# Shaping a nanobody against (R)-2-hydroxyglutarate dehydrogenase

The starting design is a 121-residue nanobody with no convincing predicted position on its target, (R)-2-hydroxyglutarate dehydrogenase (hgdH) from Acidaminococcus fermentans. Every structure and outcome here is computed, and none has been checked by experiment.

Target sequence: MKVLCYGVRDVELPIFEACNKEFGYDIKCVPDYLNTKETAEMAAGFDAVILRGNCFANKQNLDIYKKLGVKYILTRTAGTDHIDKEYAKELGFPMAFVPRYSPNAIAELAVTQAMMLLRHTAYTTSRTAKKNFKVDAFMFSKEVRNCTVGVVGLGRIGRVAAQIFHGMGATVIGEDVFEIKGIEDYCTQVSLDEVLEKSDIITIHAPYIKENGAVVTRDFLKKMKDGAILVNCARGQLVDTEAVIEAVESGKLGGYGCDVLDGEASVFGKDLEGQKLENPLFEKLVDLYPRVLITPHLGSYTDEAVKNMVEVSYQNLKDLAETGDCPNKIK

Starting nanobody: QVQLQESGGGLVQPGSSLRLSCAASGFTFSSYAMHWVRQAPGKGPEWVSSISYSGGSTYYATSVKGRFSISRDNPSKTLYLQMNSLRPEDSAVYYCAKIEYTVPGSTFDYRGQGTQVTVSS

Modelled complex:
Amino acid sequence: MKVLCYGVRDVELPIFEACNKEFGYDIKCVPDYLNTKETAEMAAGFDAVILRGNCFANKQNLDIYKKLGVKYILTRTAGTDHIDKEYAKELGFPMAFVPRYSPNAIAELAVTQAMMLLRHTAYTTSRTAKKNFKVDAFMFSKEVRNCTVGVVGLGRIGRVAAQIFHGMGATVIGEDVFEIKGIEDYCTQVSLDEVLEKSDIITIHAPYIKENGAVVTRDFLKKMKDGAILVNCARGQLVDTEAVIEAVESGKLGGYGCDVLDGEASVFGKDLEGQKLENPLFEKLVDLYPRVLITPHLGSYTDEAVKNMVEVSYQNLKDLAETGDCPNKIK
Amino acid sequence: QVQLQESGGGLVQPGSSLRLSCAASGFTFSSYAMHWVRQAPGKGPEWVSSISYSGGSTYYATSVKGRFSISRDNPSKTLYLQMNSLRPEDSAVYYCAKIEYTVPGSTFDYRGQGTQVTVSS
């Protein structure tokens, strides 16, 4: 079976090859994304494709795939909005995705940002990079074992974040709309108001539900402890960016860390050094460094996350080809 | 058909600079890592430098590190090698190469006819 893999970076190539040892596909990995007629036509002679989020399986590209005889559409992503699912079903394409690939990768990045803010390492290392080794009062820190850490959202990623902070010695509390069983050894489940009132560090791991809007609002921030740290490595839409900027500027937040921004496509993946950003809220966020830390959507850019995305995609293809179904089938 | 055309070689003095170019056609240039390989008379091929498909990562043999710089321009489908502080031991035919990845390793599957670099006093 011949498989074309889009959006593959050089560092990922060994993982694609190693994972294929158990499947034996005839794979071709390209750095191109499915976004033009020309990149869709690269699938000539292939039975299946593995997409990424910057691949657009729109009506035009799906028509090209049908003409070329492509049989299976796989995406190594949890999101599927880049695929016109209704039209793909009309054309008879079986589709599968990767709903879960590494909760640890995302949780670790959230913990990392929280700890950098707590211990002032961005501030301190930026000074020592300029050969300034003087110690000042801003570098004085609370140890995480003396902190309460609040986890908003106790799904797979939130539970891993809770476990990591617990292992570091923090008191961990968490909120979820469902009662979460089996967490009692490392997390006390409480109300959102209690998370807000008690936490020195809050990390967001909730899903974005459009009908509910942002979770982190001006009211949310007002209820937080003065000087608390907030981290969002989930979805940019969960946070009112203007409200967070106001809170950092006033000192209500001691620090803010994020791996996502609402509207991030305008900046992430681009080299904009020396340029004014078109979005004035993003310009303000950047100016608030080191009280604000921004990573450009790196949560799943790890060895284990890529390995799991690839293995699950290869298994999904095997299941679809052998049975016509798989546990991760899109509808 | 994959086609690679090297140019920019010549006869120069030690300490001189040269810039090599490689024009690519017949494949999606921006999809592949690209390489420079050189071959001196009576020797086997020697890897010189590699660049990732986007240009974000560059790699150099110890013998040229700090003196040579690889770059690419994806819109023009052109690979470059800037060679500074040239030495007599850099004298070789220089090839750009495209590879197809194989398990367990890489091979240099396609090359042009090369461009001669001669460094002599």

Residues are numbered sequentially along each chain, not by an antibody scheme. Each mutant is built on the running best, initially the starting design, and compared with it.

## The CDR loops and the target surface

Are I99F and V103P, both in CDR3, favourable or unfavourable for predicted binding? Neither; the mutant fares as poorly as the start. An added aromatic ring and a stiffening proline leave the nanobody without a reliable placement, and neither change is kept.

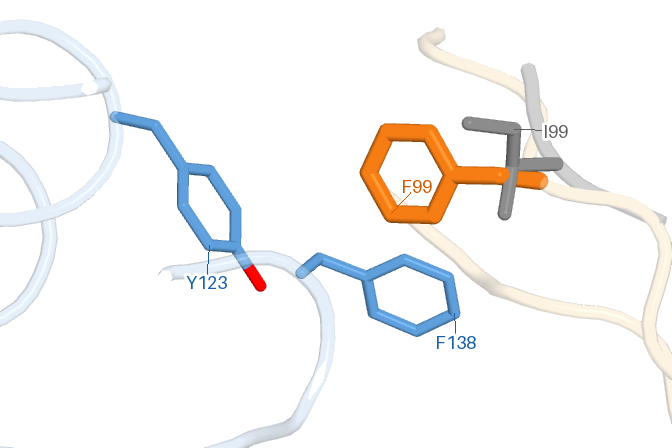
I99F near target Y123 and F138, with the old binder laid onto the new pose, the old side chain gray, the new one orange and target residues blue. Here and below, any dashes link polar atoms that lie close in one sampled model; the text counts only contacts that most of the models share.

If the running best acquires S57R and Y59W in CDR2 and S106Y in CDR3, which way does binding move? Sharply upward, the prediction says, and the nanobody now has a definite site.

Binder R57 forms a salt bridge with target E175 and rests against target L192. Binder W59 lies against target V177 and N212, while binder Y106 meets target I209. Larger side chains plausibly supply reach and burial that the serines could not, though no single change can take the credit. All three carry forward.

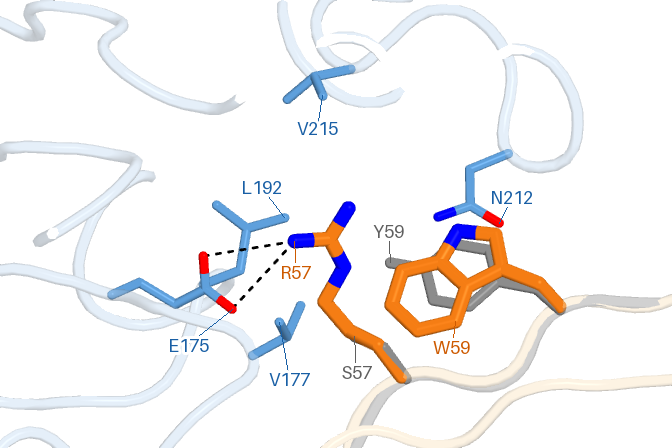
S57R and Y59W near target E175, V177, L192 and N212, with the old binder laid onto the new pose.

What do S30K in CDR1 and R57V do to target engagement? They are predicted to weaken it greatly, leaving no dependable placement. Valine is too short and uncharged to replace the arginine's bridge to target E175, whereas binder S30 only grazed target E179. That makes R57V the likelier cause, although it is not tested alone. Both are dropped.

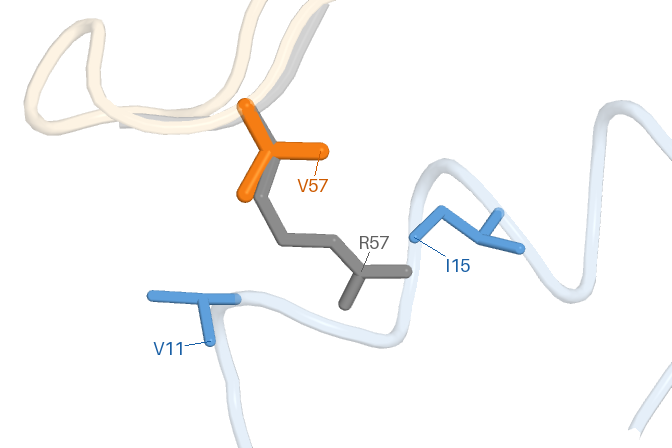
R57V near target V11 and I15, with the old binder laid onto the new pose.

## CDR3 and its surroundings

Should a mutant with I99M, Y101R and P104E bind worse than the running best? No, it is expected to bind far better.

Binder M99 lies against target F178, as the isoleucine did. Binder Y101 touched target F178 and P207; the arginine keeps the F178 contact and adds a salt bridge to target D176. Binder P104 only brushed target T80, but glutamate settles against it and hydrogen-bonds to its side chain and backbone, despite the like charge of nearby target D81. The new polar contacts may explain the gain, but the changes are not separated. All three join the running best.

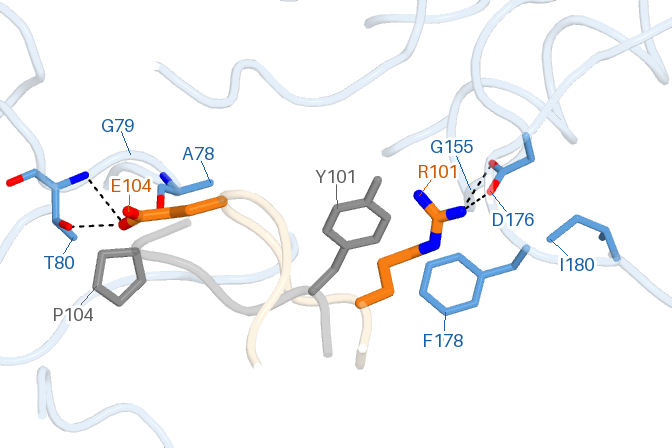
Y101R and P104E among target residues including T80, G155, D176 and F178.

Does the mutant with E100I, T102V and V103P lose affinity? No, predicted affinity is about preserved. Binder position 100 still skims target F178, and position 102 has no lasting contact. Binder V103 lay against target P99, and proline reaches target F97 as well. A little extra packing appears elsewhere, but it brings no clear benefit, so the running best stands.

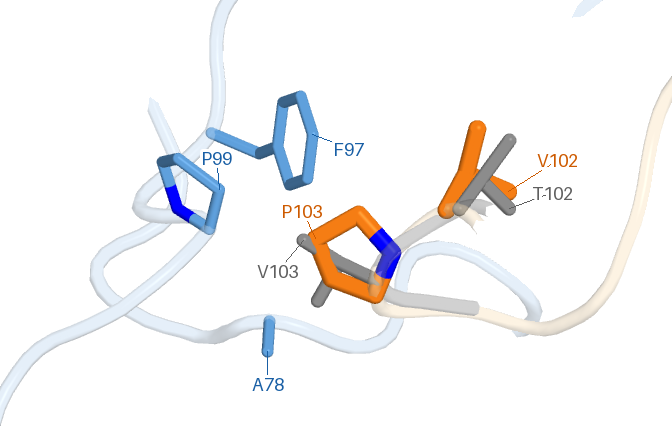
V103P and T102V, shown with target A78, F97 and P99.

Is V103P with F108Y favourable or unfavourable? Neither; the pair looks neutral in the prediction. Proline and valine, both compact and nonpolar, each rest on target P99, and neither ring at binder position 108 holds a target contact. The pair is set aside.

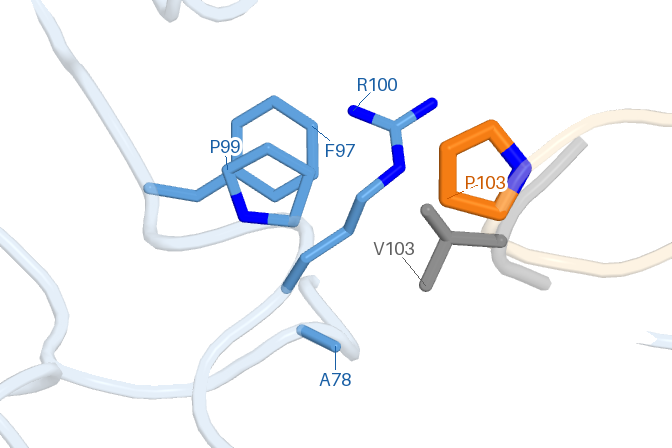
V103P beside target A78, F97, P99 and R100.

Suppose the running best takes G56T in CDR2 along with V103P: where does binding go? Probably nowhere; the prediction stays flat. Binder position 56 has no steady partner either way, and position 103 stays on target P99. Binder Y53 gains a hydrogen bond to target Q189, and binder E104 meets target F97, yet added contacts need not improve a design. Neither change is kept.

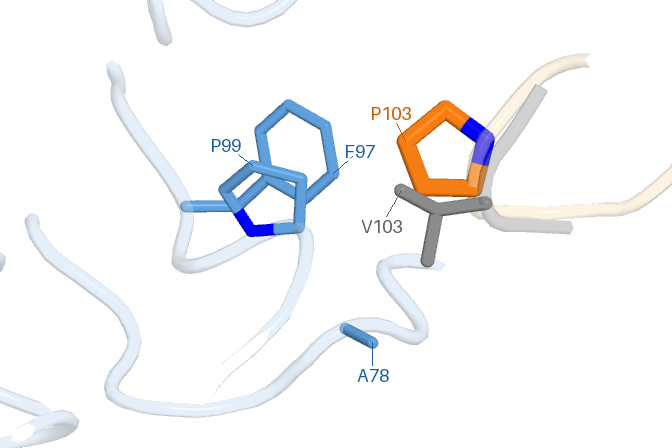
V103P beside target A78, F97 and P99.

What does F108Y alone mean for engagement? No real change is predicted. The tyrosine just reaches target I209, where phenylalanine had no stable contact, but so light a touch seems to count for little. The running best is unchanged.

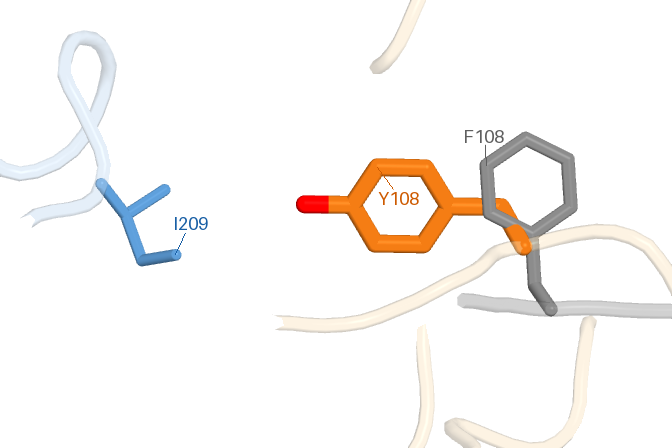
F108Y beside target I209.

Should combining the framework change V93M with M99L, E100V and V103P make binding worse? Yes, it is predicted to be far worse.

The changed positions explain little. Binder residue 93 has no steady target contact, 99 still lies on target F178, 100 still grazes it, and 103 adds target R100 to its contact with target P99. Elsewhere, binder Y106 loses its hold on target V177. Branched leucine may fit this patch less well than flexible methionine, but V93M or E100V could also be responsible. The mutant is discarded.

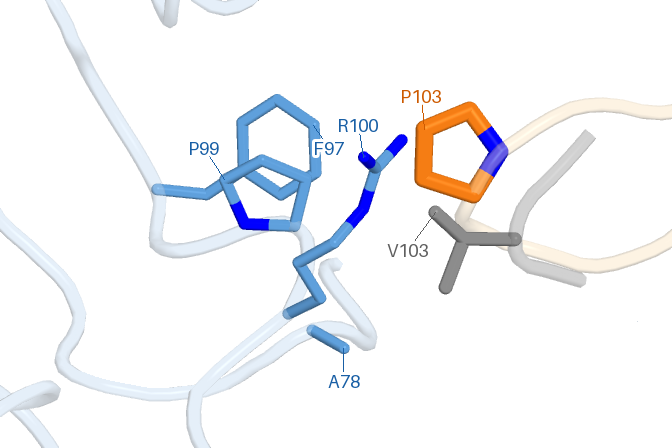
V103P with target A78, F97, P99 and R100.

## Across CDR1, CDR2 and CDR3

Is affinity lost when T28D and H35A in CDR1 accompany E100I and V103P? No, predicted affinity rises.

Binder T28 had no steady partner, whereas aspartate forms a salt bridge with target K181, though it also sits near the negative target E179. Binder position 35 makes no lasting contact before or after, and nearby binder A33 now meets target F178. Binder positions 100 and 103 keep their contacts with target F178 and P99, respectively. Since E100I and V103P were part of a neutral mutant earlier, the CDR1 changes are the likelier source of the gain. All four carry forward.

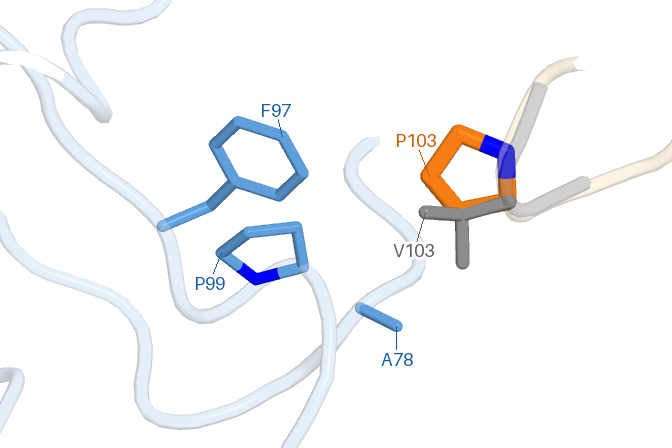
V103P with target A78, F97 and P99.

Is Y53E in CDR2 favourable or unfavourable? It is strongly unfavourable for predicted binding, and the nanobody's placement becomes uncertain. Binder Y53 lay across target V177, F178 and E179, with a backbone-to-backbone hydrogen bond to V177. Glutamate removes the ring and brings negative charge to an acidic loop, and either could hurt. The tyrosine stays.

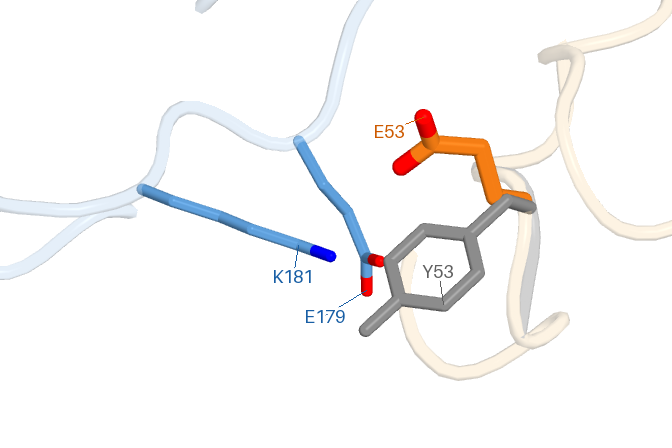
Y53E near target E179 and K181, with the old binder laid onto the new pose.

If the running best acquires T102V and F108Y, which way does binding move? Slightly upward, by the prediction. Neither position holds a target contact before or after, so the contacts do not explain this small gain. Both changes are kept.

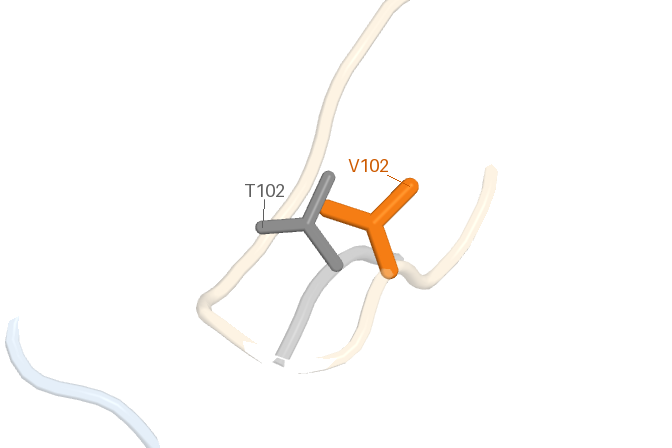
T102V, with no target residue close enough to be drawn.

What follows from R101S for engagement? Probably no change, according to the model. Binder R101 lay against target G155 and F178 and formed a salt bridge with target D176, while serine merely brushes F178. Binder P103 picks up target R100, which may compensate a little. The bridge therefore looks dispensable in this design, a reason not to credit it with the earlier large gain. The running best retains arginine.

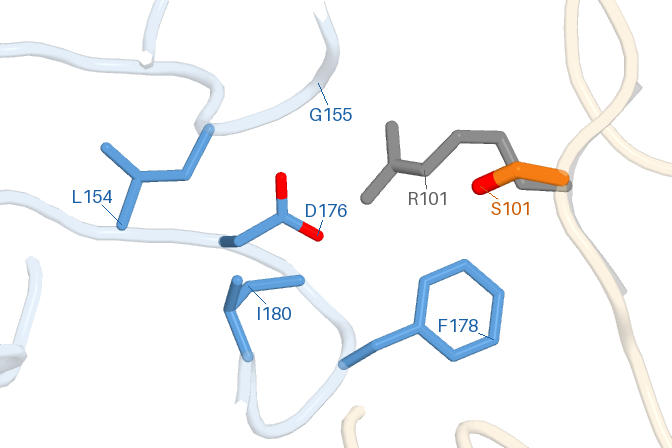
R101S among target L154, G155, D176, F178 and I180.

Should G56T, K98R and the reversion V102T give worse binding? No, it is expected to be about the same. None of these positions steadily engages the target in either form. Binder R57 gains packing against target E175 and binder E104 a hydrogen bond to target T80, without clear benefit. The changes are left behind.

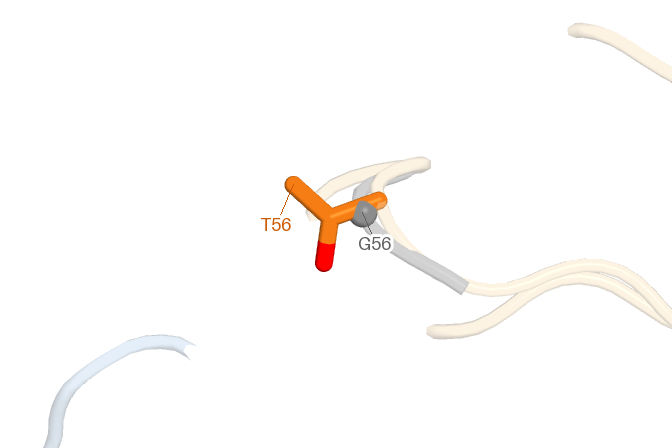
G56T, with no target residue near enough to show.

Do G56T and K98R by themselves cost affinity? No, modelled affinity is about preserved. Again neither position has a lasting target partner, which may be why both tolerate the change. Neither is adopted.

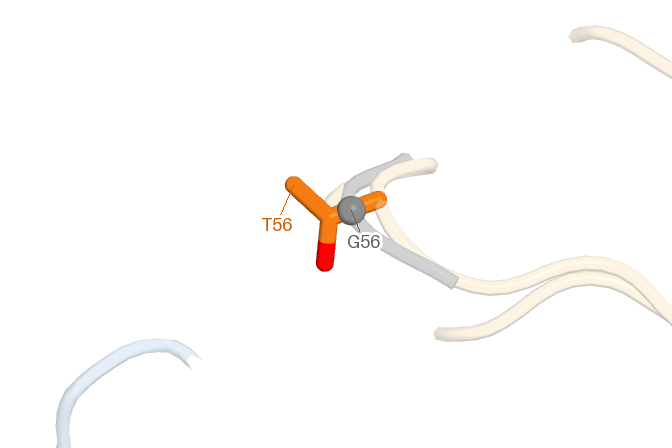
G56T, with no target residue within drawing distance.

Is Y53L favourable or unfavourable? It is predicted to be strongly unfavourable, leaving no trustworthy placement. In the running best, binder Y53 spans target V177, F178, E179 and Q189. Leucine is uncharged and still fails, so repulsion cannot account for both results at this position. The simpler inference is that the site needs tyrosine's broad ring, which may also help position the backbone hydrogen bond. The change is dropped.

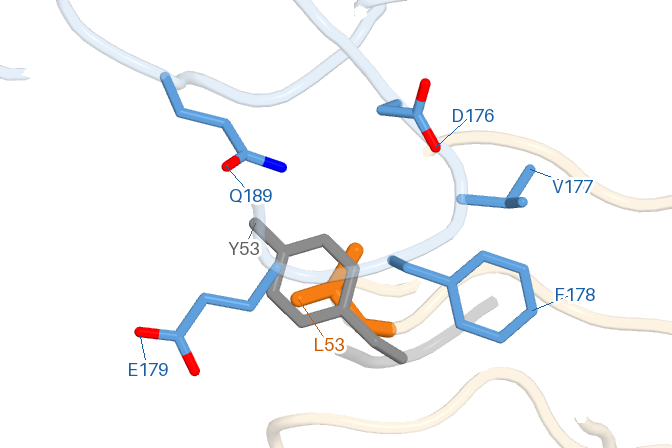
Y53L with target D176, V177, F178, E179 and Q189.

## The whole interface

The best design overall carries T28D, H35A, S57R, Y59W, I99M, E100I, Y101R, T102V, V103P, P104E, S106Y and F108Y. It has a confidently modelled interface and is predicted to bind far better than the start.

Final nanobody: QVQLQESGGGLVQPGSSLRLSCAASGFDFSSYAMAWVRQAPGKGPEWVSSISYSGGRTWYATSVKGRFSISRDNPSKTLYLQMNSLRPEDSAVYYCAKMIRVPEGYTYDYRGQGTQVTVSS

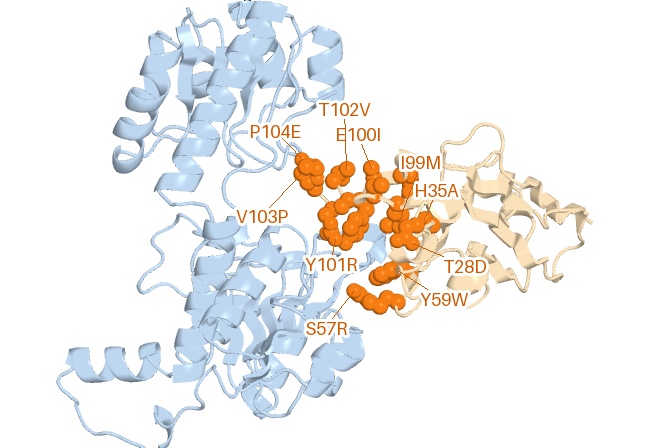
The whole final complex, with the target pale blue, the binder pale orange and side chains that differ from the start as orange spheres.

The predictions favour a binder that surrounds target V177 and F178 with aromatic and nonpolar side chains. Tyrosine at binder position 53 has the most direct support. Binder W59, M99 and Y106 cover the same patch, alongside Y32 and A33, although those three changes all arrived with others. Binder S31 adds hydrogen bonds to target E179.

Around this patch, the predictions favour complementary charges: arginine at binder position 57 facing target E175 and, more tentatively, aspartate at 28 facing target K181. Binder position 101 accepts serine as well as arginine, and either valine or proline at 103 suits target P99. Binder positions 56, 98, 102 and 108 make little difference with the residues tried.

The predictions argue against replacing binder Y53 with an acidic or aliphatic side chain. Less directly, they also argue against giving up the long, positive side chain at binder position 57, or making changes that draw binder Y106 away from target V177.